# Side-chain changes in a minibinder for a Paracoccus copper(I)-binding protein

The target is a copper(I)-binding protein from Paracoccus: MRLAACAALALLLPVAAHAEASLTLTDGFVRSSNPKSGAAFMVIGNEGDSECRLTAVLSEAAERAELHTHLEEDGVMKMVGIDGGIAIPAGQTHRLERGGDHVMLLGLHQPLAEGQTVPLSLDFGDCGMVEAELPVQNRNDAGHGH

The starting binder is: MFTIIDMNAKAKNPMDALKIMNKKEPDVYDYFVLNFFEGKSEMKAKKEGDEIILELTFKAKDGEHIYEFKFKAQ

Folding the sequences together gives this model.
């Protein structure tokens, strides 16, 4: 009885290896021009067959990391938190980019210098965690020689 | 300090103007974002006649700096 069940479980394990490879992070970097704050930008891909939702970000470089977006209200340009996180539909990519959704690193423990990397843990709930090391780029030309 | 910058671009509304600014002046956009939660930057949008103006105010050690980014309204 248990022997047949064990064989079936072994077949399921290779198929389950699946879903972790579904989330990708590309083009990531952190910008910081003051000693207390940074902004992280990136592209998140979901190559899986179900929606994933980025609900939280953590970094040991900062007291907190928050998901923010832009809002205009009565002539005031605000940056506001994204309650409920960012949905990444199955088979799609989502850009955390200038002028859109982004990560704020608040209460930096130390200033961030050009060429450092910043560890981020991105919590996608049931889709798992994505760990990344993002380069600090305090210049926007991304050029070499600087 | 007060600086006026003509973006030489058309914008439909303030959010469209922000999208154009973040492409043409990424350093200025980053300056706003990185200093917002420290209370050192504010951005306002105005419509004045046929123009949309993004006004960035930055509080520096040497005083307040104001930048106006001008767009033609669409």
């Amino acid at each position: 009885m248990r022997l047949a069940a064990c064989a079936a479980l072994a077949l399921l394990l290779p198929v389950a290896a699946h879903a972790e490879a579904s989330l990708t992070l590309t083009d990531g970097f952190v910008r910081s021009s003051n000693p207390k704050s940074g902004a992280a930008f990136m592209v998140i891909g979901n190559e899986g067959d179900s929606e994933c939702r980025l609900t939280a970000v953590l970094s040991e470089a900062a007291e907190r990391a928050e998901l923010h977006t832009h809002l205009e209200e009565d002539g005031v340009m605000k940056m506001v938190g994204i309650d409920g996180g960012i949905a990444i539909p199955a088979g799609q990519t989502h850009r955390l980019e200038r002028g859109g959704d982004h990560v704020m690193l608040l209460g930096l423990h130390q200033p961030l210098a050009e060429g450092q990397t910043v560890p981020l843990s991105l919590d996608f709930g049931d889709c798992g965690m994505v760990e990344a090391e993002l380069p600090v780029q305090n210049r926007n030309d991304a050029g070499h020689g600087h | 300090m007060f600086t006026i910058i003509d973006m030489n671009a058309k914008a439909k509304n303030p959010m469209d103007a922000l999208k154009i600014m973040n492409k043409k002046e990424p350093d200025v956009y980053d300056y706003f974002v990185l200093n917002f939660f420290e209370g050192k930057s504010e951005m306002k949008a105005k419509k004045e006649g046929d123009e949309i103006i993004l006004e960035l105010t930055f509080k520096a050690k040497d005083g307040e700096h104001i930048y106006e980014f001008k767009f033609k309204a669409q």

All structures and binding effects described here are computed predictions that only experiments could confirm.

Trial 1. V28N puts a polar amide in place of a valine in the binder's helix 2 that has no lasting contact with the target. Predicted binding is much weaker, and the variant cannot be placed reliably on the target. The contacts do not explain this loss.

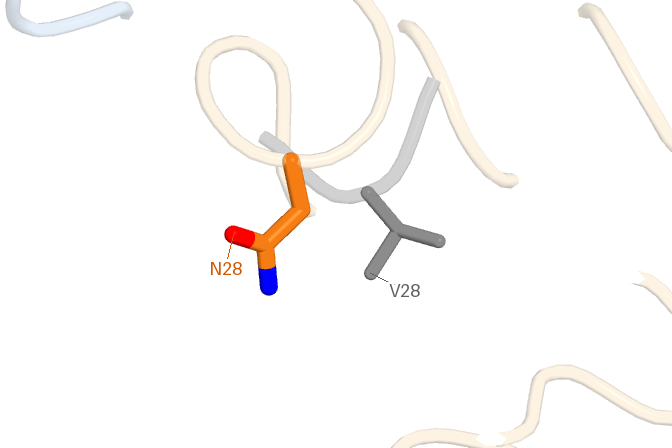
V28N, with no target residue near enough to draw; close-ups show the old side chain in gray, the new one in orange and any target residues in blue. Dashes in these pictures mark polar contacts in a single prediction; the text follows the consensus of the predictions, so the two can differ.

Trial 2. F36L changes a helix 2 phenylalanine that rests against the target's M79. The mutation is predicted to impair binding severely, and no trustworthy complex emerges. Leucine is still hydrophobic, so the methionine may need the broad face of an aromatic ring to pack against.

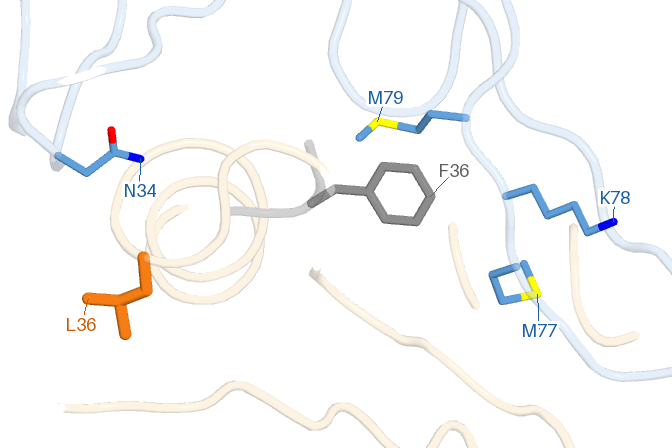
F36L beside target N34, M77, K78 and M79.

Trial 3. D30Y replaces a helix 2 aspartate that forms salt bridges with target R31 and R98 and a hydrogen bond with target N140. It is expected to reduce affinity greatly, and the binder's placement becomes uncertain. A bulky, neutral ring probably cannot stand in for a short carboxylate held between arginines.

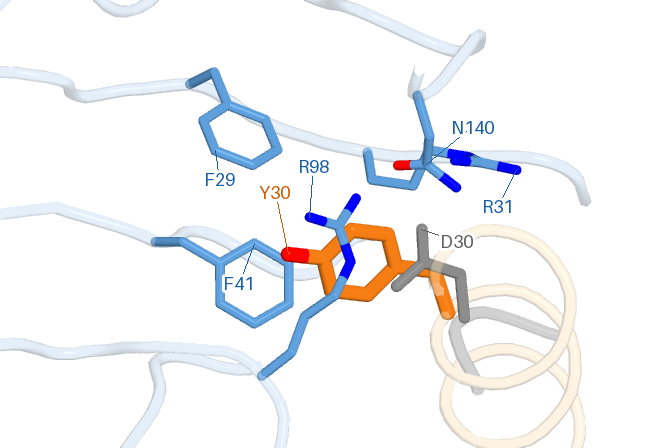
D30Y among target F29, R31, F41, R98 and N140.

Trial 4. Y31I exchanges a helix 2 tyrosine, which makes no stable target contact, for a smaller aliphatic residue. Predicted binding is much stronger, and this variant becomes the working design. The isoleucine does not engage the target either, but the neighboring binder F32 now packs against target M77, while binder V33 loses contact with target M104. The benefit seems indirect, perhaps through a change in how the helix sits.

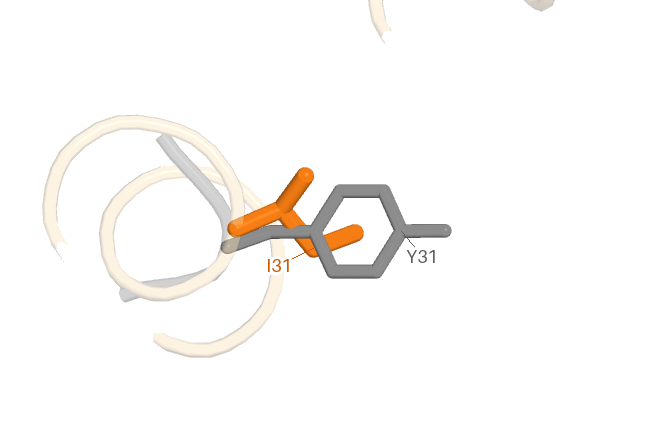
Y31I, with no target residue close enough to show.

Trial 5. M15R introduces a positive charge in helix 1, where the methionine lies against target H70, L71 and E72. Predicted binding is reduced. The arginine finds no steady partner and binder L18 loses contact with target M77, although binder E38 gains a hydrogen bond to target N34. This stretch of target strand appears to prefer a nonpolar neighbor, despite its glutamate.

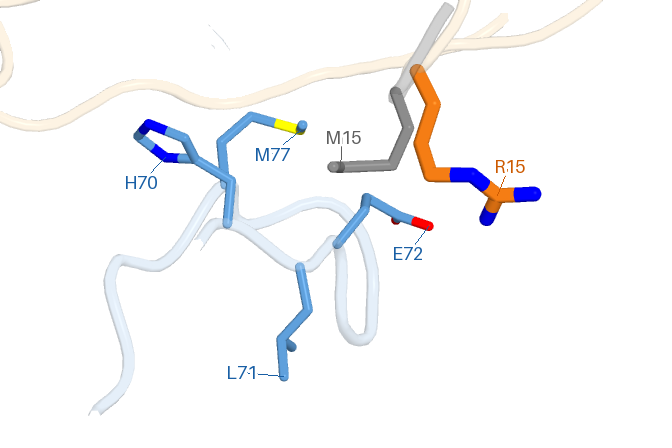
M15R next to target H70, L71, E72 and M77.

Trial 6. D27E lengthens a helix 2 acid that makes a salt bridge with target R31 and a hydrogen bond with target N140. The mutation is predicted to be highly damaging, leaving no dependable binding arrangement. Because the charge is unchanged, geometry is the likely cause: an extra methylene could carry the carboxylate past its partners.

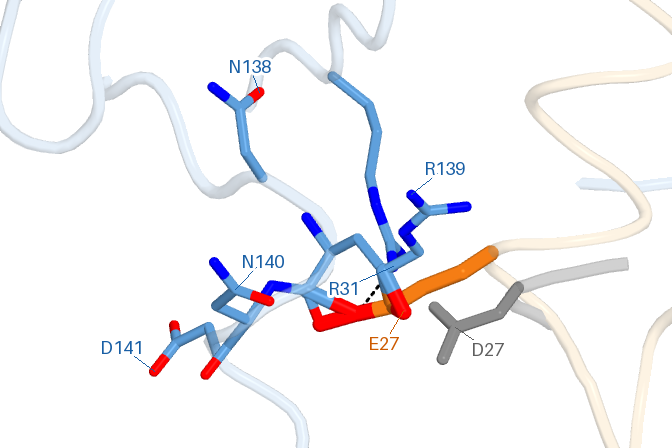
D27E near target R31, N138, R139, N140 and D141.

Trial 7. D30E extends the binder aspartate that bridges target R31 and R98, keeping its negative charge. Predicted binding is far weaker, and the complex is too uncertain for its contacts to be read. Together with D30Y, this suggests that the site depends on aspartate's short reach and that charge alone is insufficient.

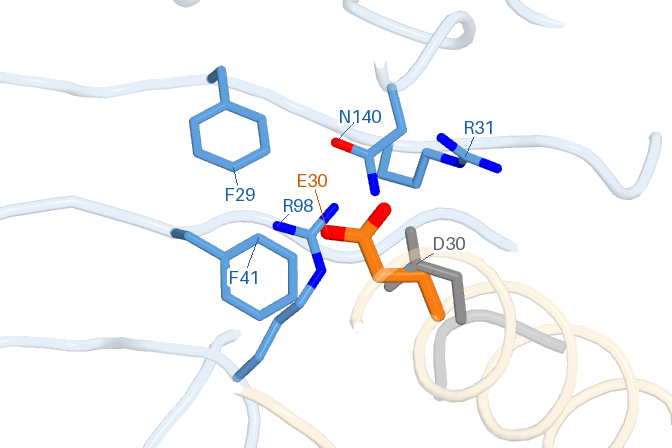
D30E with target F29, R31, F41, R98 and N140.

Trial 8. P26I substitutes a branched hydrophobic residue for a proline early in helix 2 that touches target R98 and N140. This is expected to reduce affinity sharply, and no clear docking position remains. Proline's compact ring and restricted backbone may help shape the start of the helix, where binder D27 and D30 sit.

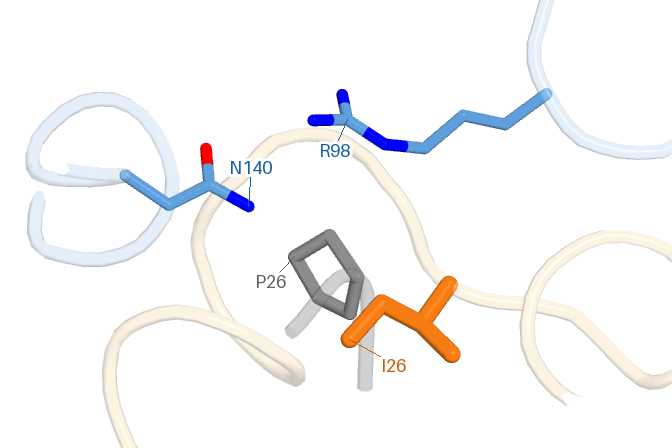
P26I beside target R98 and N140.

Trial 9. F37H alters the helix 2 ring that packs against target H68, M79, M104 and L106. The mutation is predicted to impair binding. Histidine keeps the other contacts but loses target M79. Its smaller, more polar ring probably suits this largely hydrophobic patch less well.

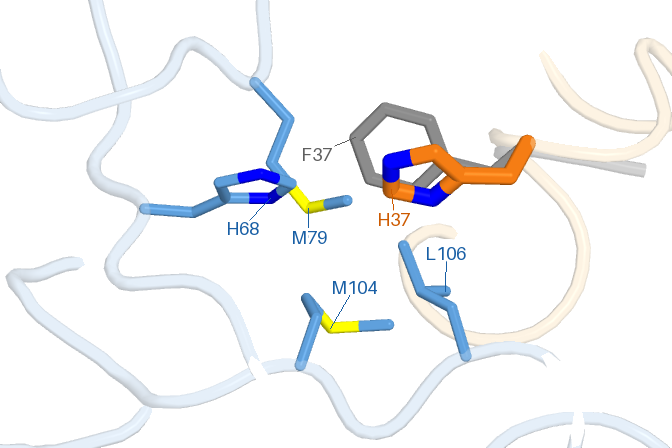
F37H among target H68, M79, M104 and L106.

Trial 10. L34K replaces a helix 2 leucine that lies across target R31, S32, S33, S37 and G38. Predicted binding is greatly reduced, with no reliable fit to the target. Lysine may be costly here because its charge would be partly buried near the like charge of target R31.

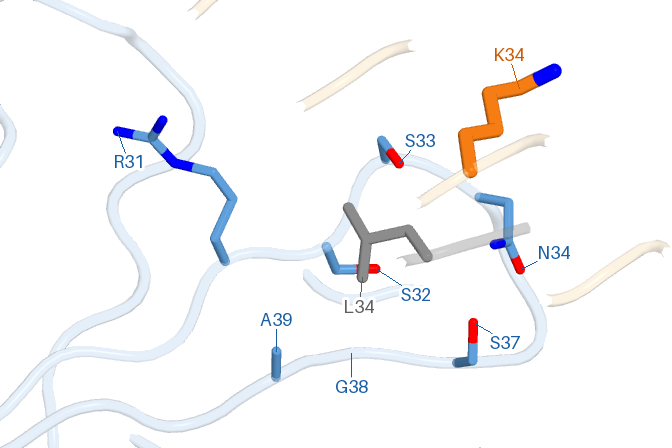
L34K alongside target R31, S32, S33, N34, S37, G38 and A39.

Trial 11. M43F changes a methionine in binder strand 3 that both packs against target M77 and pairs with it through a backbone hydrogen bond. It is predicted to be severely damaging, and the bound arrangement is unresolved. Phenylalanine has the same backbone groups, so the likely problem is a rigid ring that cannot fit where flexible methionine does.

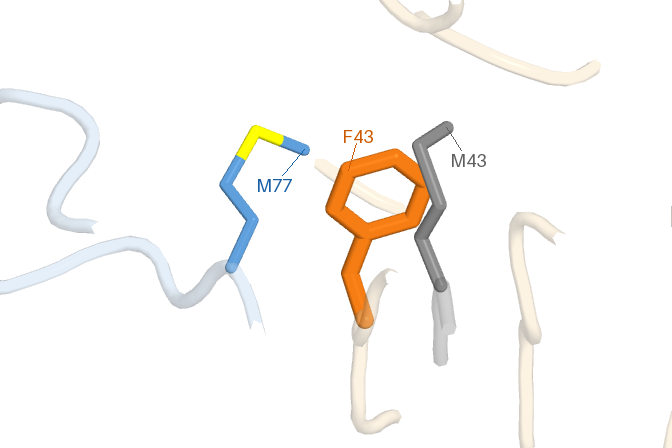
M43F next to target M77.

Trial 12. P26E places an acid at the binder proline that contacts target R98 and N140. Predicted binding is much weaker, and the binder has no well-defined place on the target. A nearby arginine does not guarantee a useful salt bridge. With isoleucine and glutamate both faring poorly, proline's own shape seems to be what matters.

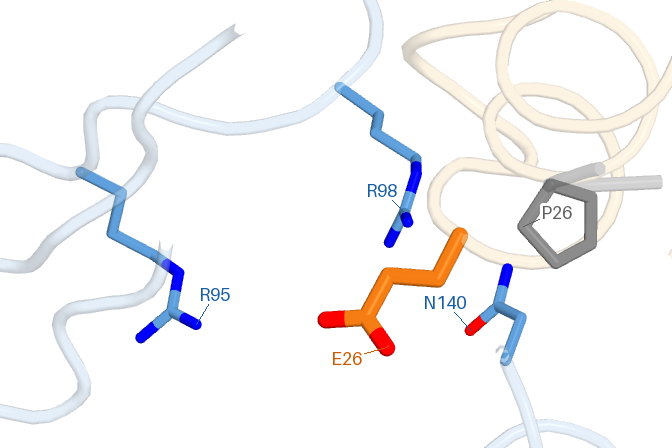
P26E near target R95, R98 and N140.

Trial 13. E38L removes the charge from a helix 2 glutamate that, in the working design, packs against target K36 and forms a salt bridge with it. The mutation is expected to reduce affinity greatly and yields no credible complex. Leucine cannot pair with the lysine's charge, which plausibly accounts for the loss.

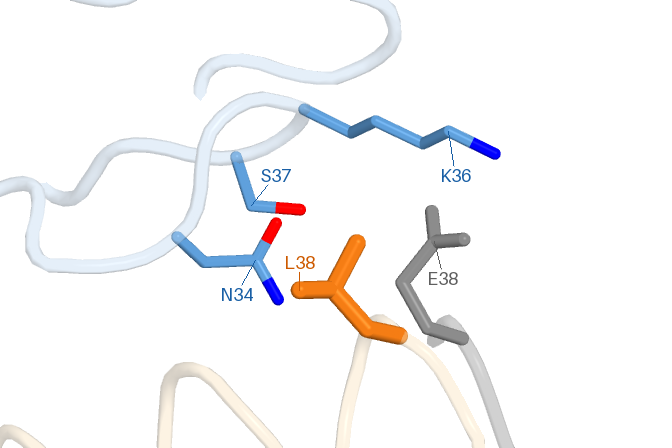
E38L beside target N34, K36 and S37.

Trial 14. N22A trims a helix 1 asparagine that touches target R98 and hydrogen-bonds to its backbone. It is predicted to improve binding greatly, and it joins Y31I in the working design. Alanine gives up the hydrogen bond but still packs against the arginine. Elsewhere, binder E38 gains a hydrogen bond to target N34, and binder L54 in strand 4 reaches target M77. Alanine's small size and strong helical preference may let the binder settle better, outweighing the lost bond.

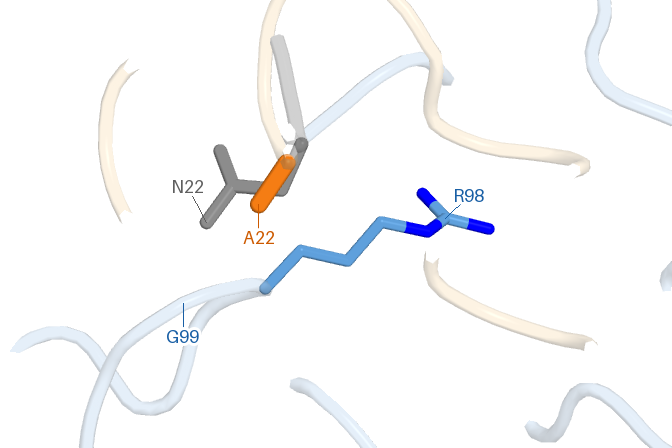
N22A with target R98 and G99.

Trial 15. M15I puts a branched side chain at the helix 1 methionine, which now contacts target H70, L71, E72 and M77. Predicted binding is essentially unchanged, and the working design keeps methionine. Isoleucine touches the same residues. Set beside M15R, this suggests that hydrophobic character matters more here than exact shape.

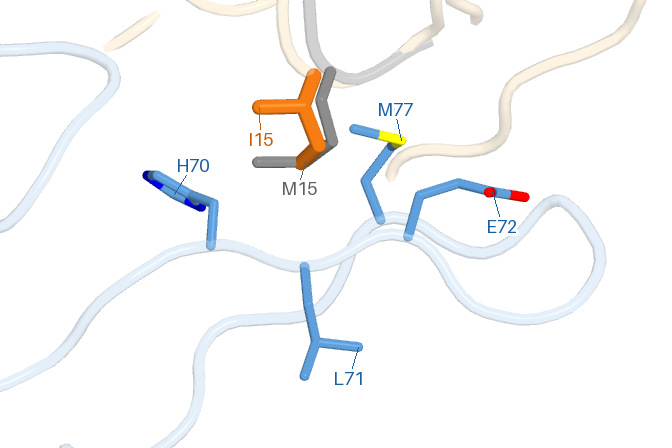
M15I against target H70, L71, E72 and M77.

Trial 16. V28N is now applied to the design carrying Y31I and N22A, in which the valine still has no lasting target contact. The mutation is predicted to be tolerated, with no real gain, and is not kept. Asparagine also stays clear of the target, and binder E38 loses its hydrogen bond to target N34. The contrast with trial 1 shows that a mutation's effect depends on its background; the working design may now absorb a disturbance that the starting design cannot.

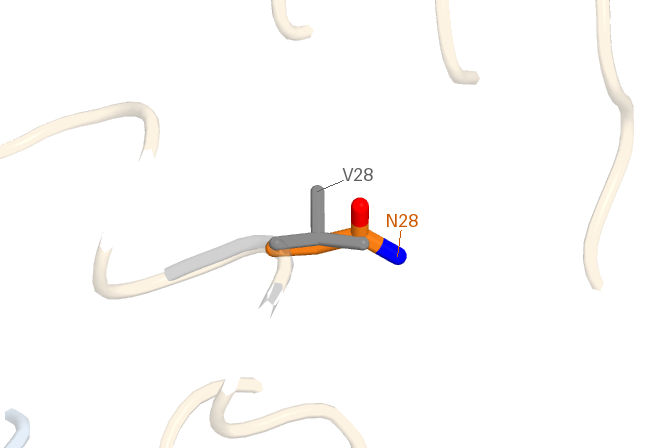
V28N in the working design, with no target residue within drawing distance.

Trial 17. K46R swaps one positive side chain for another at a strand 3 position with no stable target contact. Predicted binding stays about the same, so lysine remains. Arginine picks up no contact either, as fits a conservative change outside the interface.

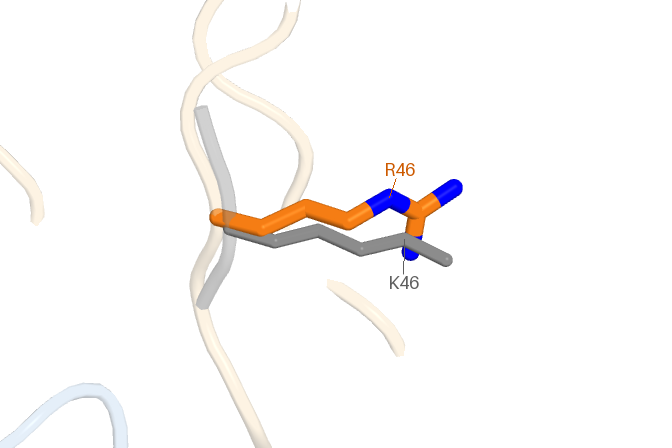
K46R, with no target residue near enough to appear.

Trial 18. V33R puts a long, charged side chain in place of a helix 2 valine that packs against target M79. It is predicted to impair binding severely. Arginine keeps that contact and reaches target H102, but binder M15 loses target E72, and binder F32 loses target H70 and M77. Making room for the arginine probably disturbs the surrounding packing.

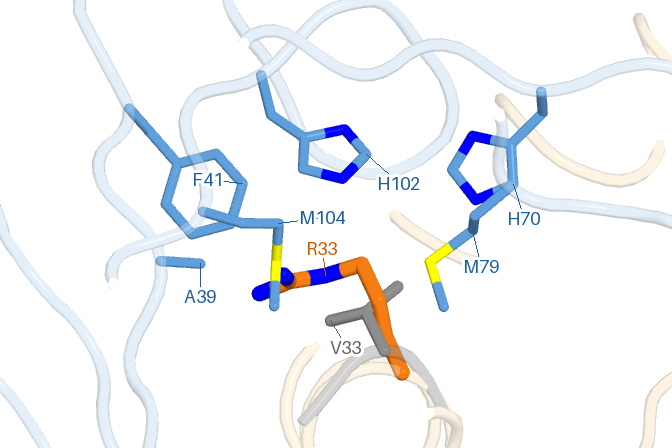
V33R among target A39, F41, H70, M79, H102 and M104.

Trial 19. L34Y enlarges the helix 2 leucine that now touches target R31, S32, S37 and G38 and hydrogen-bonds through its backbone to target N34. Predicted binding is weaker. Tyrosine hydrogen-bonds to the backbone of target R31 and packs against target R31, S33, N34, G38, A39 and M104, and binder V33 regains target M104. However, binder positions 34, 35 and 38 lose their hydrogen bonds to target N34, and the salt bridge from binder E38 to target K36 disappears. The larger ring seems to gain its contacts at the expense of the polar network along this target loop.

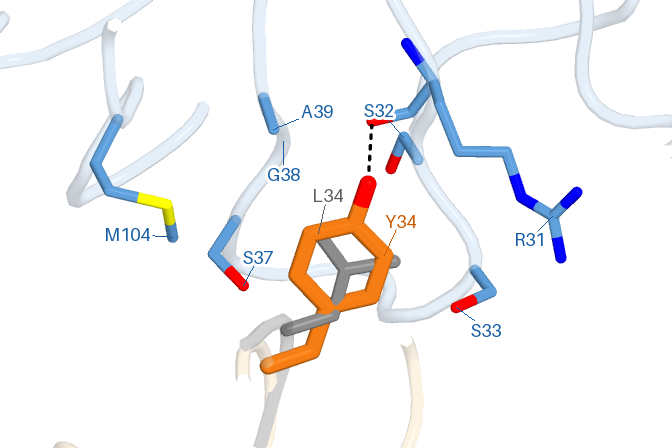
L34Y with target R31, S32, S33, S37, G38, A39 and M104.

The best design overall carries Y31I and N22A. Its interface is modelled with confidence, and its predicted binding is much stronger than that of the starting binder. Its sequence is: MFTIIDMNAKAKNPMDALKIMAKKEPDVYDIFVLNFFEGKSEMKAKKEGDEIILELTFKAKDGEHIYEFKFKAQ

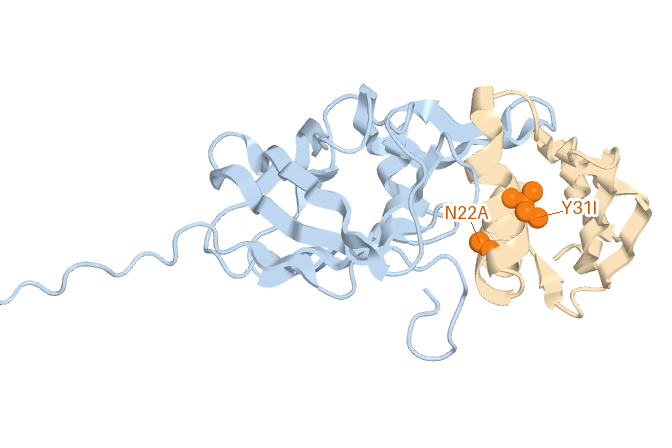
The whole final complex, with the target in pale blue, the binder in pale orange and the side chains changed by N22A and Y31I as orange spheres.

The predictions favor a binder whose helix 2 carries most of the interface with precisely placed charges. Short aspartates at binder positions 27 and 30 meet the target's R31 and R98 region, with proline at 26 just ahead of them. Glutamate at binder 38 pairs with target K36. Binder Y29 hydrogen-bonds to target H70 and the backbone of target G99, though no trial tests its importance.

For packing, the predictions favor phenylalanines at binder 36 and 37 and a compact valine at 33 around target M79, with leucine at binder 34. Near target H70 and M77, they favor methionine or isoleucine at binder 15 and a flexible methionine at binder 43, where the backbones pair. Alanine is preferred to asparagine at binder 22, and isoleucine to tyrosine at binder 31, even though the latter position makes no steady target contact.

The changes to avoid, by the same predictions, are positive charges at binder 15, 33 or 34, longer acids at 27 or 30, aromatic rings at 30, 34 or 43, smaller side chains at 36 or 37, and loss of the proline at 26 or the acid at 38.